The target is a fibroblast growth factor from Cucujiformia, or possibly one domain of it.

Target sequence: MNNPFGNKYKLYSETGYNLTIRNDGTILGTKDDFDPDVNLQILQGDEVGHVRIQGVSTNLFVCFNKNGKLYGEADKNKFGTIFEESFAGSYTSYRSVAYPDWYLGIKKSGLTKRGPKTLWGTRSTKFLPRRWQLE

Starting minibinder sequence: MRKGMSLEEILEELAKEYDIDIDKLEMAFRFLYYKGNSPKMRKQLLKAFPEVYEEIEKVVEELKEVEQ

A model of the two together, with the target as the first chain:
Amino acid sequence: MNNPFGNKYKLYSETGYNLTIRNDGTILGTKDDFDPDVNLQILQGDEVGHVRIQGVSTNLFVCFNKNGKLYGEADKNKFGTIFEESFAGSYTSYRSVAYPDWYLGIKKSGLTKRGPKTLWGTRSTKFLPRRWQLE
Amino acid sequence: MRKGMSLEEILEELAKEYDIDIDKLEMAFRFLYYKGNSPKMRKQLLKAFPEVYEEIEKVVEELKEVEQ
Repeated sequence: MNNPFGNKYKLYSETGYNLTIRNDGTILGTKDDFDPDVNLQILQGDEVGHVRIQGVSTNLFVCFNKNGKLYGEADKNKFGTIFEESFAGSYTSYRSVAYPDWYLGIKKSGLTKRGPKTLWGTRSTKFLPRRWQLE
Repeated sequence: MRKGMSLEEILEELAKEYDIDIDKLEMAFRFLYYKGNSPKMRKQLLKAFPEVYEEIEKVVEELKEVEQ
């Protein structure tokens, strides 16, 4: 069953940044809510709670590679594009299905956190989904 | 369901009534709607939103009844 609020979200980290996916594949946090690269769609995967996170402006998917680096991936079928979305206090966290100990994270600096350095429950791995929809 | 209000309108009204960030309330609703069978999830939601939890639960149940 689809999310009754649609799938268009910004992911605002507890460290104060919107998750941003640039056209060159760089992922980082930015503070400008009007930057088109912060506008995401969160697509349901094969199982409830599994999602892919896609930048609408770039069509790139948030992906972990095997070295723990987050990057924007064009191939939605790449193993590292699938995340488990879970509740973390009053926020959400995104655990990599491909690399089950790694979480999507944005550091206080605005740079992404390498997967092996992430820990569930820390500020850098907590996000608040905020709906976006032009009009 | 409250007098023909949309789900979004109901949650906006609850958010105002309980002084809760609408984005957090929508997130809580979504998790209860899709993962409400998990006792761990329910405990976490109640801990995070103790005052509004029962209202969210009612809205979820009403929505699921209409969908039948």

Nothing here was measured experimentally; all structures and effects on binding are computed predictions.

## Candidate 1: M27->H and K35->Y

Both mutations fall in the binder's second helix. M27 lies against target F87, S90, Y91, T92 and P129, while K35 hydrogen-bonds to the backbone of target E85.

The candidate far outperforms the starting design in silico and becomes the parent sequence. The binder shifts its pose, and H27 hydrogen-bonds to target T92 while staying against F87 and P129. Y35 hydrogen-bonds to target Q44 and E85 and covers V48 and G49. Rings with polar groups plausibly suit these partly polar surfaces, though neither mutation can be credited alone.

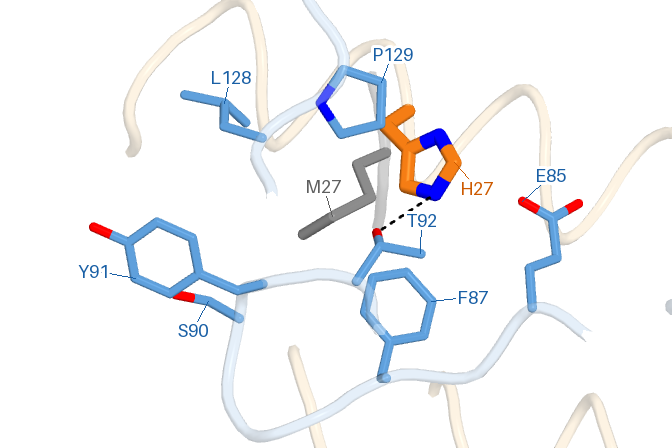
M27->H beside target F87, T92 and P129, with the old side chain gray, the new one orange and target residues blue. Dashes in these pictures mark polar contacts in a single prediction; the text follows the consensus of the predictions, so the two can differ.

## Candidate 2: R30->E and E67->M

Binder R30, in helix 2, forms a salt bridge with target E85 and leans on F5 and Y9. E67, in helix 4, only grazes the target's N-terminal loop.

Predicted binding is much weaker, so the parent sequence stays. E30 hydrogen-bonds to target N3 and Y9, and M67 finds no lasting partner. The likely cost is replacing a salt bridge with a negative charge near target E85.

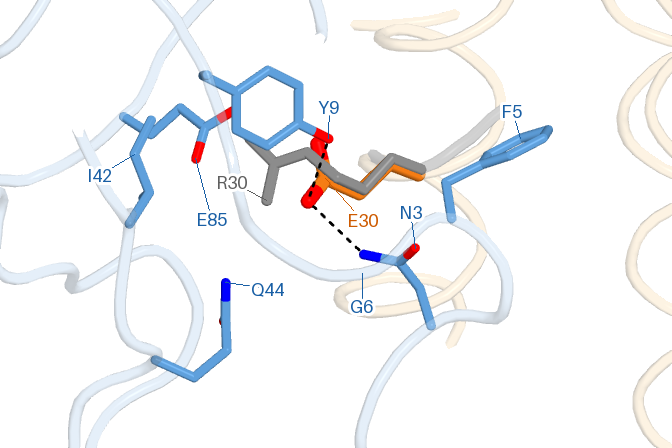
R30->E with target N3, F5, Y9 and E85.

## Candidate 3: D21->S and L63->I

D21, in a binder loop, brushes target L128, and L63, in helix 4, rests on target F5.

Predicted binding is about unchanged, and neither mutation is kept. S21 has no steady contact, while I63 only skims target P4 and F5. Both positions appear peripheral enough to tolerate these substitutions.

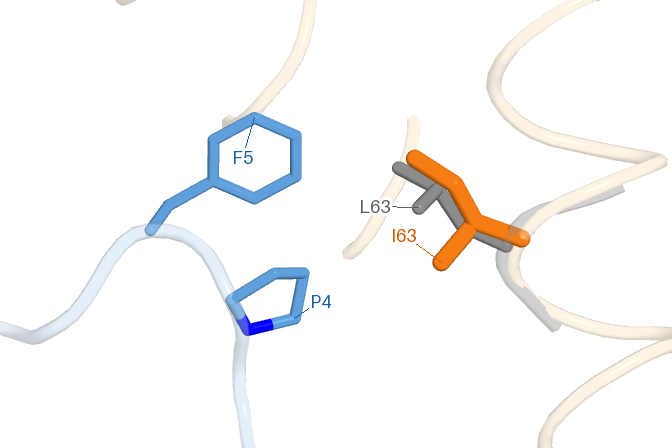
L63->I beside target P4 and F5.

## Candidate 4: R30->Y, L45->I and L63->S

In the parent sequence, R30 pairs with target E85, L45 in helix 3 meets target F87, and L63 meets target F5.

This is a far poorer predicted binder and is dropped. Y30 hydrogen-bonds to target Q44 and E85, while binder Y35 loses its bond to that glutamine. I45 still reaches target F87, but S63 leaves target F5. The missing charge pair, competition between the tyrosines and lost nonpolar contact could all contribute.

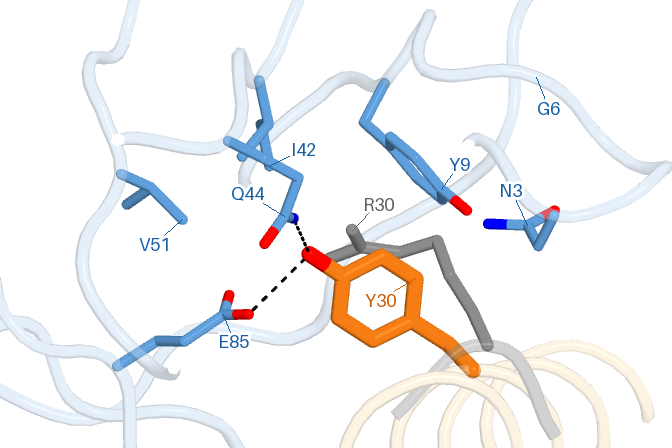
R30->Y with target Y9, Q44 and E85.

## Candidate 5: Y33->E and S38->Q

Binder Y33, in helix 2, lies over target P4 and F5 and hydrogen-bonds to the N2 backbone. Loop residue S38 makes slight contact with target V48.

The candidate underperforms badly in silico and is set aside. Q38 settles against target V48, but E33 meets target M1 and N2 instead of P4 and F5. Binder R30 and L63 also lose target F5. A carboxylate is probably a poor substitute for a ring on this nonpolar patch.

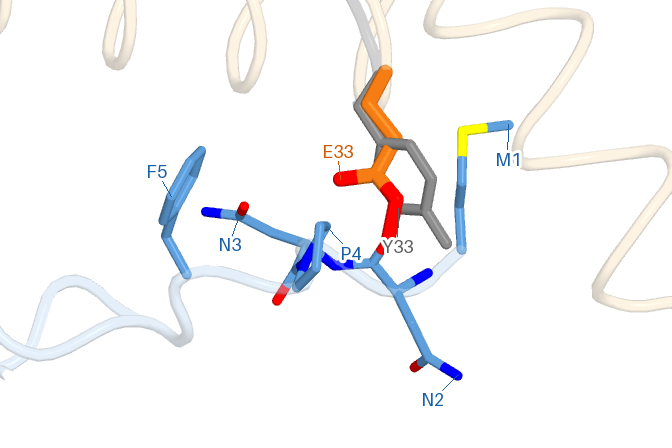
Y33->E beside target M1, N2, P4 and F5.

## Candidate 6: Y34->Q, Y35->D and E67->S

Y34, in the binder's second helix, hydrogen-bonds to target N3 and touches target Q44. Its neighbor Y35 bonds to target Q44 and E85, while E67 sits at the fringe of the interface.

Predicted binding is far weaker, and the parent sequence stands. The binder cannot be placed reliably, so its new contacts are unknown. Removing both rings and adding an acid near target E85 is a plausible cause.

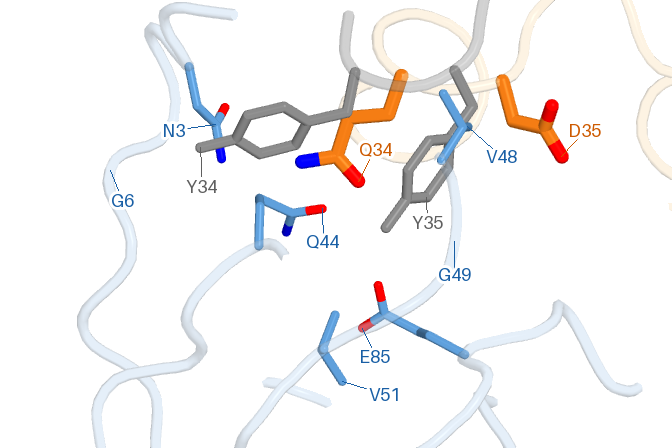
Y35->D and Y34->Q with target N3, Q44, V48 and E85.

## Candidate 7: F29->L and Y34->L

Two rings in binder helix 2 are replaced: F29, which touches target F5, and Y34, which engages target N3 and Q44.

The result is a better predicted binder, and both leucines enter the parent sequence. L29 keeps the contact with target F5. L34 gives up the hydrogen bond and lies against target M1 and N3, while binder K40 gains a salt bridge to target E84. Neither ring seems necessary, and smaller nonpolar side chains may let the helix seat more comfortably.

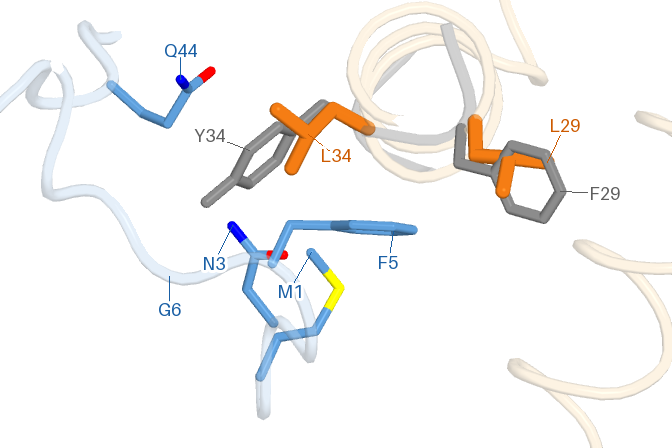
Y34->L and F29->L with target M1, N3, F5 and Q44.

## Candidate 8: L29->I and E67->D

Binder L29 sits against target F5, and E67 now hydrogen-bonds to target N2.

The candidate performs about level with the parent sequence in silico and is not adopted. I29 still meets target F5, whereas the shorter D67 has no stable contact. This suggests that either aliphatic shape serves at position 29 and that the bond from position 67 matters little.

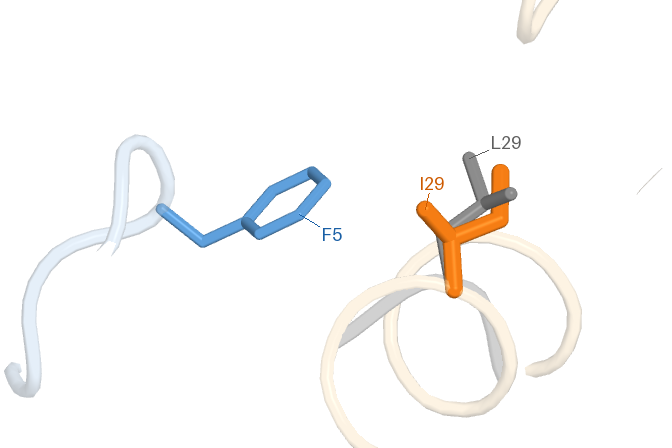
L29->I beside target F5.

## Candidate 9: F49->L and L63->I

F49, in the loop after binder helix 3, spans target F87 and S90. L63 touches target F5.

Predicted binding is weaker, and the mutations are discarded. I63 meets target P4 and F5, but L49 reaches only target F87. Binder K24 loses its hydrogen bond to target S90, and D23 its contact with target L128. Since L63->I is tolerated in candidate 3, losing the ring at 49 is the likelier cause.

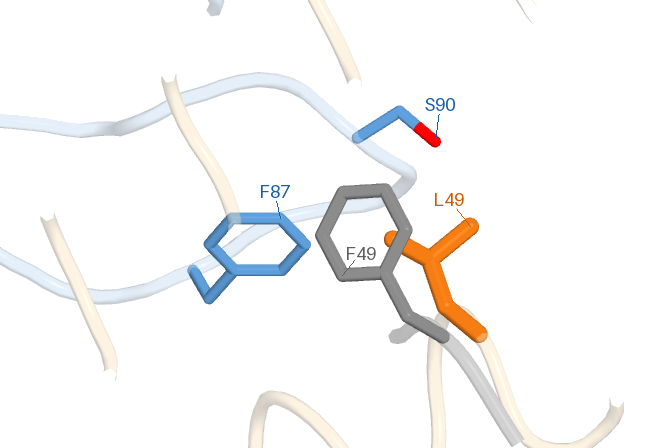
F49->L with target F87 and S90.

## Candidate 10: M41->K, L63->I and E67->Q

Binder M41, in helix 3, rests against target V48. In helix 4, L63 touches target F5 and E67 bonds to target N2.

This combination outperforms the parent sequence in silico and replaces it. K41 forms a salt bridge with target E84 and a hydrogen bond to the E85 backbone. I63 stays on target F5, and Q67 bonds to the backbone of target N2. A positive charge beside adjacent acids is the most evident explanation, although K41 is not tested alone.

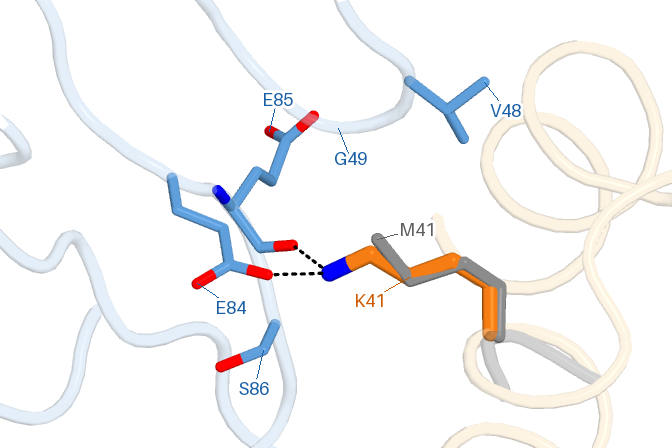
M41->K with target V48, E84 and E85.

## Candidate 11: L7->D and L34->F

L7, in the binder's first helix, contacts target F5, while L34 now lies against target Q44.

The candidate is a poorer predicted binder and is not kept. F34 touches target N3 and Q44, but D7 makes no steady contact and binder I63 also leaves target F5. Thinner nonpolar cover around that ring may be responsible, as may renewed bulk at position 34.

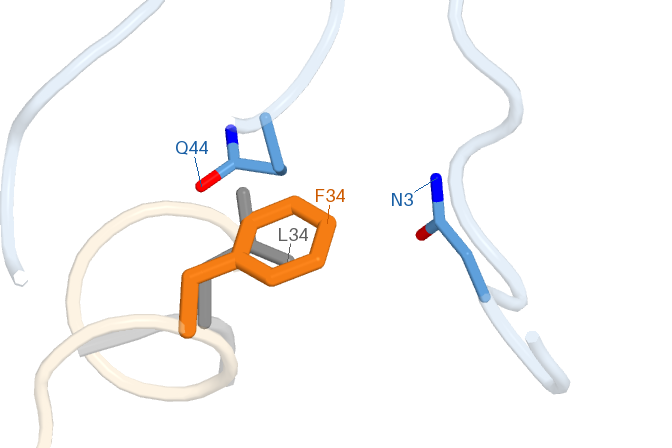
L34->F beside target N3 and Q44.

## Candidate 12: R30->G and I63->V

Both binder residues touch target F5, and R30 also contacts target Y9 and pairs with E85.

Predicted binding weakens, leaving the parent sequence in place. G30 only grazes target N3, and V63 meets target P4 instead of F5. The loss probably reflects the missing salt bridge and reduced packing, and glycine may also loosen the helix.

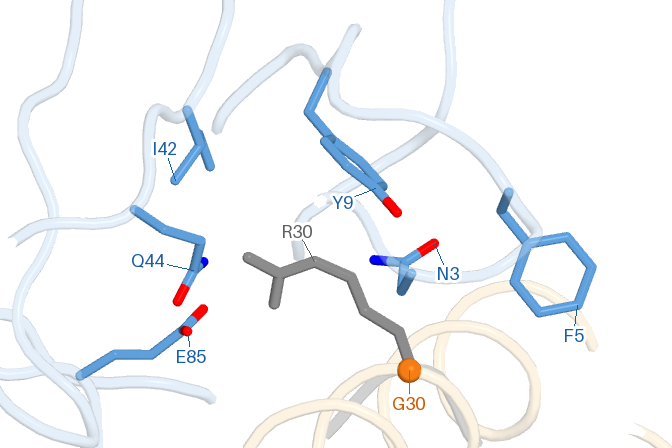
R30->G with target N3, F5, Y9 and E85.

## Candidate 13: Y35->W and L45->F

Binder Y35 hydrogen-bonds to target Q44 and E85 while covering V48 and G49. L45 adjoins target F87.

In silico, the pair underperforms by a wide margin and is rejected. W35 covers the same target residues but lacks the tyrosine's hydrogen bonds, and F45 remains on target F87. The tyrosine hydroxyl therefore seems valuable, though crowding by F45 cannot be excluded.

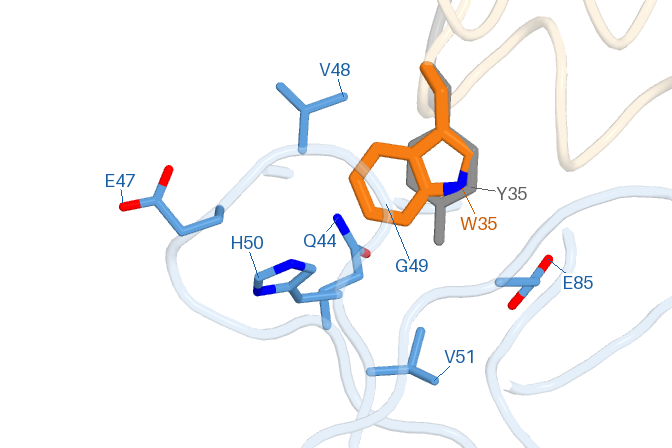
Y35->W with target Q44, V48, G49 and E85.

## Candidate 14: H27->K and R30->I

Binder H27 hydrogen-bonds to target T92 and touches F87 and P129. R30 supplies the salt bridge to target E85.

Predicted binding is essentially the same, and the parent sequence is retained. I30 keeps contact with target F5, while K27 lies against target T92 and P129 and takes over the salt bridge to E85. Unlike the earlier replacements of R30, this one leaves that acid a positive partner, suggesting that the charge matters more than which position supplies it.

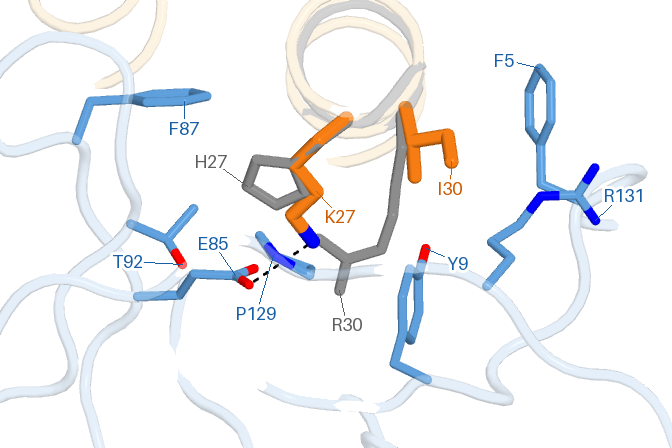
H27->K and R30->I with target F5, E85, T92 and P129.

## Candidate 15: F31->I and A48->N

F31 in binder helix 2 and A48 in helix 3 both lie against target F87.

The candidate underperforms in silico and goes no further. I31 maintains its contact, but N48 meets target G89 instead, and binder L34 and Y35 lose packing against target Q44. A smaller side chain at 31 or a larger, polar one at 48 may spoil the fit around target F87.

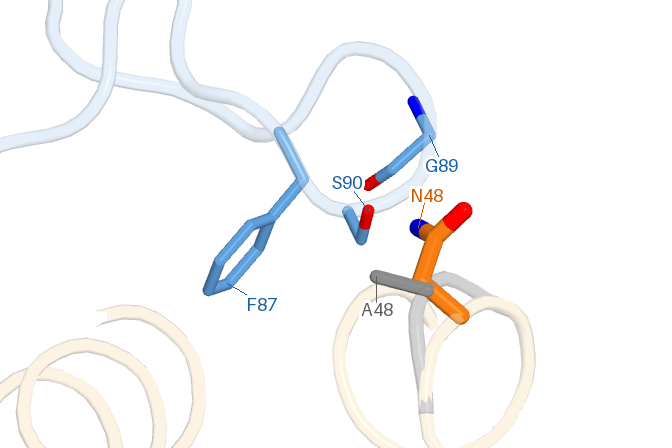
A48->N with target F87, G89 and S90.

## Candidate 16: Y33->S and F49->N

Binder Y33 covers target N3, P4 and F5, and binder F49 covers target F87 and S90.

A much poorer predicted binder results, and neither mutation is carried forward. S33 and N49 make only glancing contacts, and binder K24 again loses its bond to target S90. As candidates 5 and 9 also suggest, these positions seem to need the broad surface of a ring.

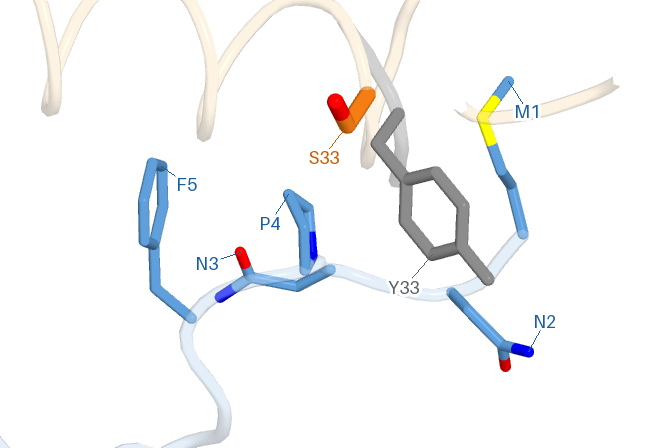
Y33->S beside target N3, P4 and F5.

## Candidate 17: D23->W and Y35->V

D23, early in binder helix 2, touches target L128 and forms a salt bridge with R130. Y35 bonds to target Q44 and E85.

Predicted binding is much weaker, and the parent sequence holds. W23 spreads over target L128, R130 and R131 without the salt bridge, while V35 reaches only target V48. Nonpolar contact apparently fails to replace the lost polar interactions, though the two mutations' effects cannot be separated.

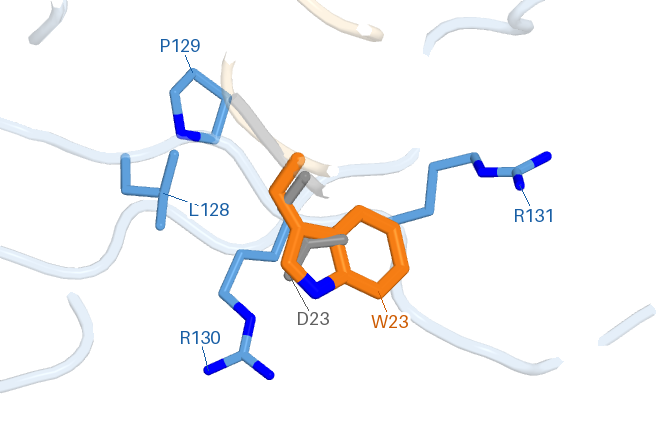
D23->W with target L128, R130 and R131.

## What the predictions favor

The best design is candidate 10, a far better predicted binder than the start, with a confidently modelled interface. It carries M27->H, F29->L, Y34->L, K35->Y, M41->K, L63->I and E67->Q.

Final sequence: MRKGMSLEEILEELAKEYDIDIDKLEHALRFLYLYGNSPKKRKQLLKAFPEVYEEIEKVVEEIKEVQQ

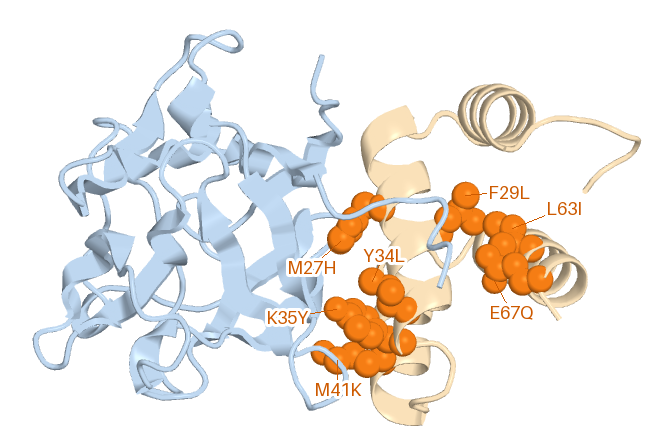
The final complex, with the target pale blue, the binder pale orange and side chains that differ from the start as orange spheres.

Binder helix 2 carries most of the interface, and the predictions favor nonpolar cover for two target phenylalanines. Binder L7, L29, Y33 and I63 gather around target F5, while H27, F31, L45, A48 and F49 surround target F87. Rings appear preferable at 33 and 49, whereas medium aliphatic side chains suffice at 29, 34 and 63.

They also favor matched polar partners. Binder Y35 offers both packing and hydrogen bonds to target Q44 and E85, while H27 and K24 bond to target T92 and S90. Target E84 and E85 suit positive charges, supplied by binder K41 and R30, with K27 a possible substitute for the latter. Target R130 and R131 pair with the binder's acidic D23 and E26.

Because the mutations come in groups, rules for single positions remain inferences. Within that limit, the predictions argue against leaving target E85 without a positive partner, replacing binder Y35, shrinking the rings at 33 and 49, or swapping the nonpolar side chains around either target phenylalanine for small polar or acidic ones.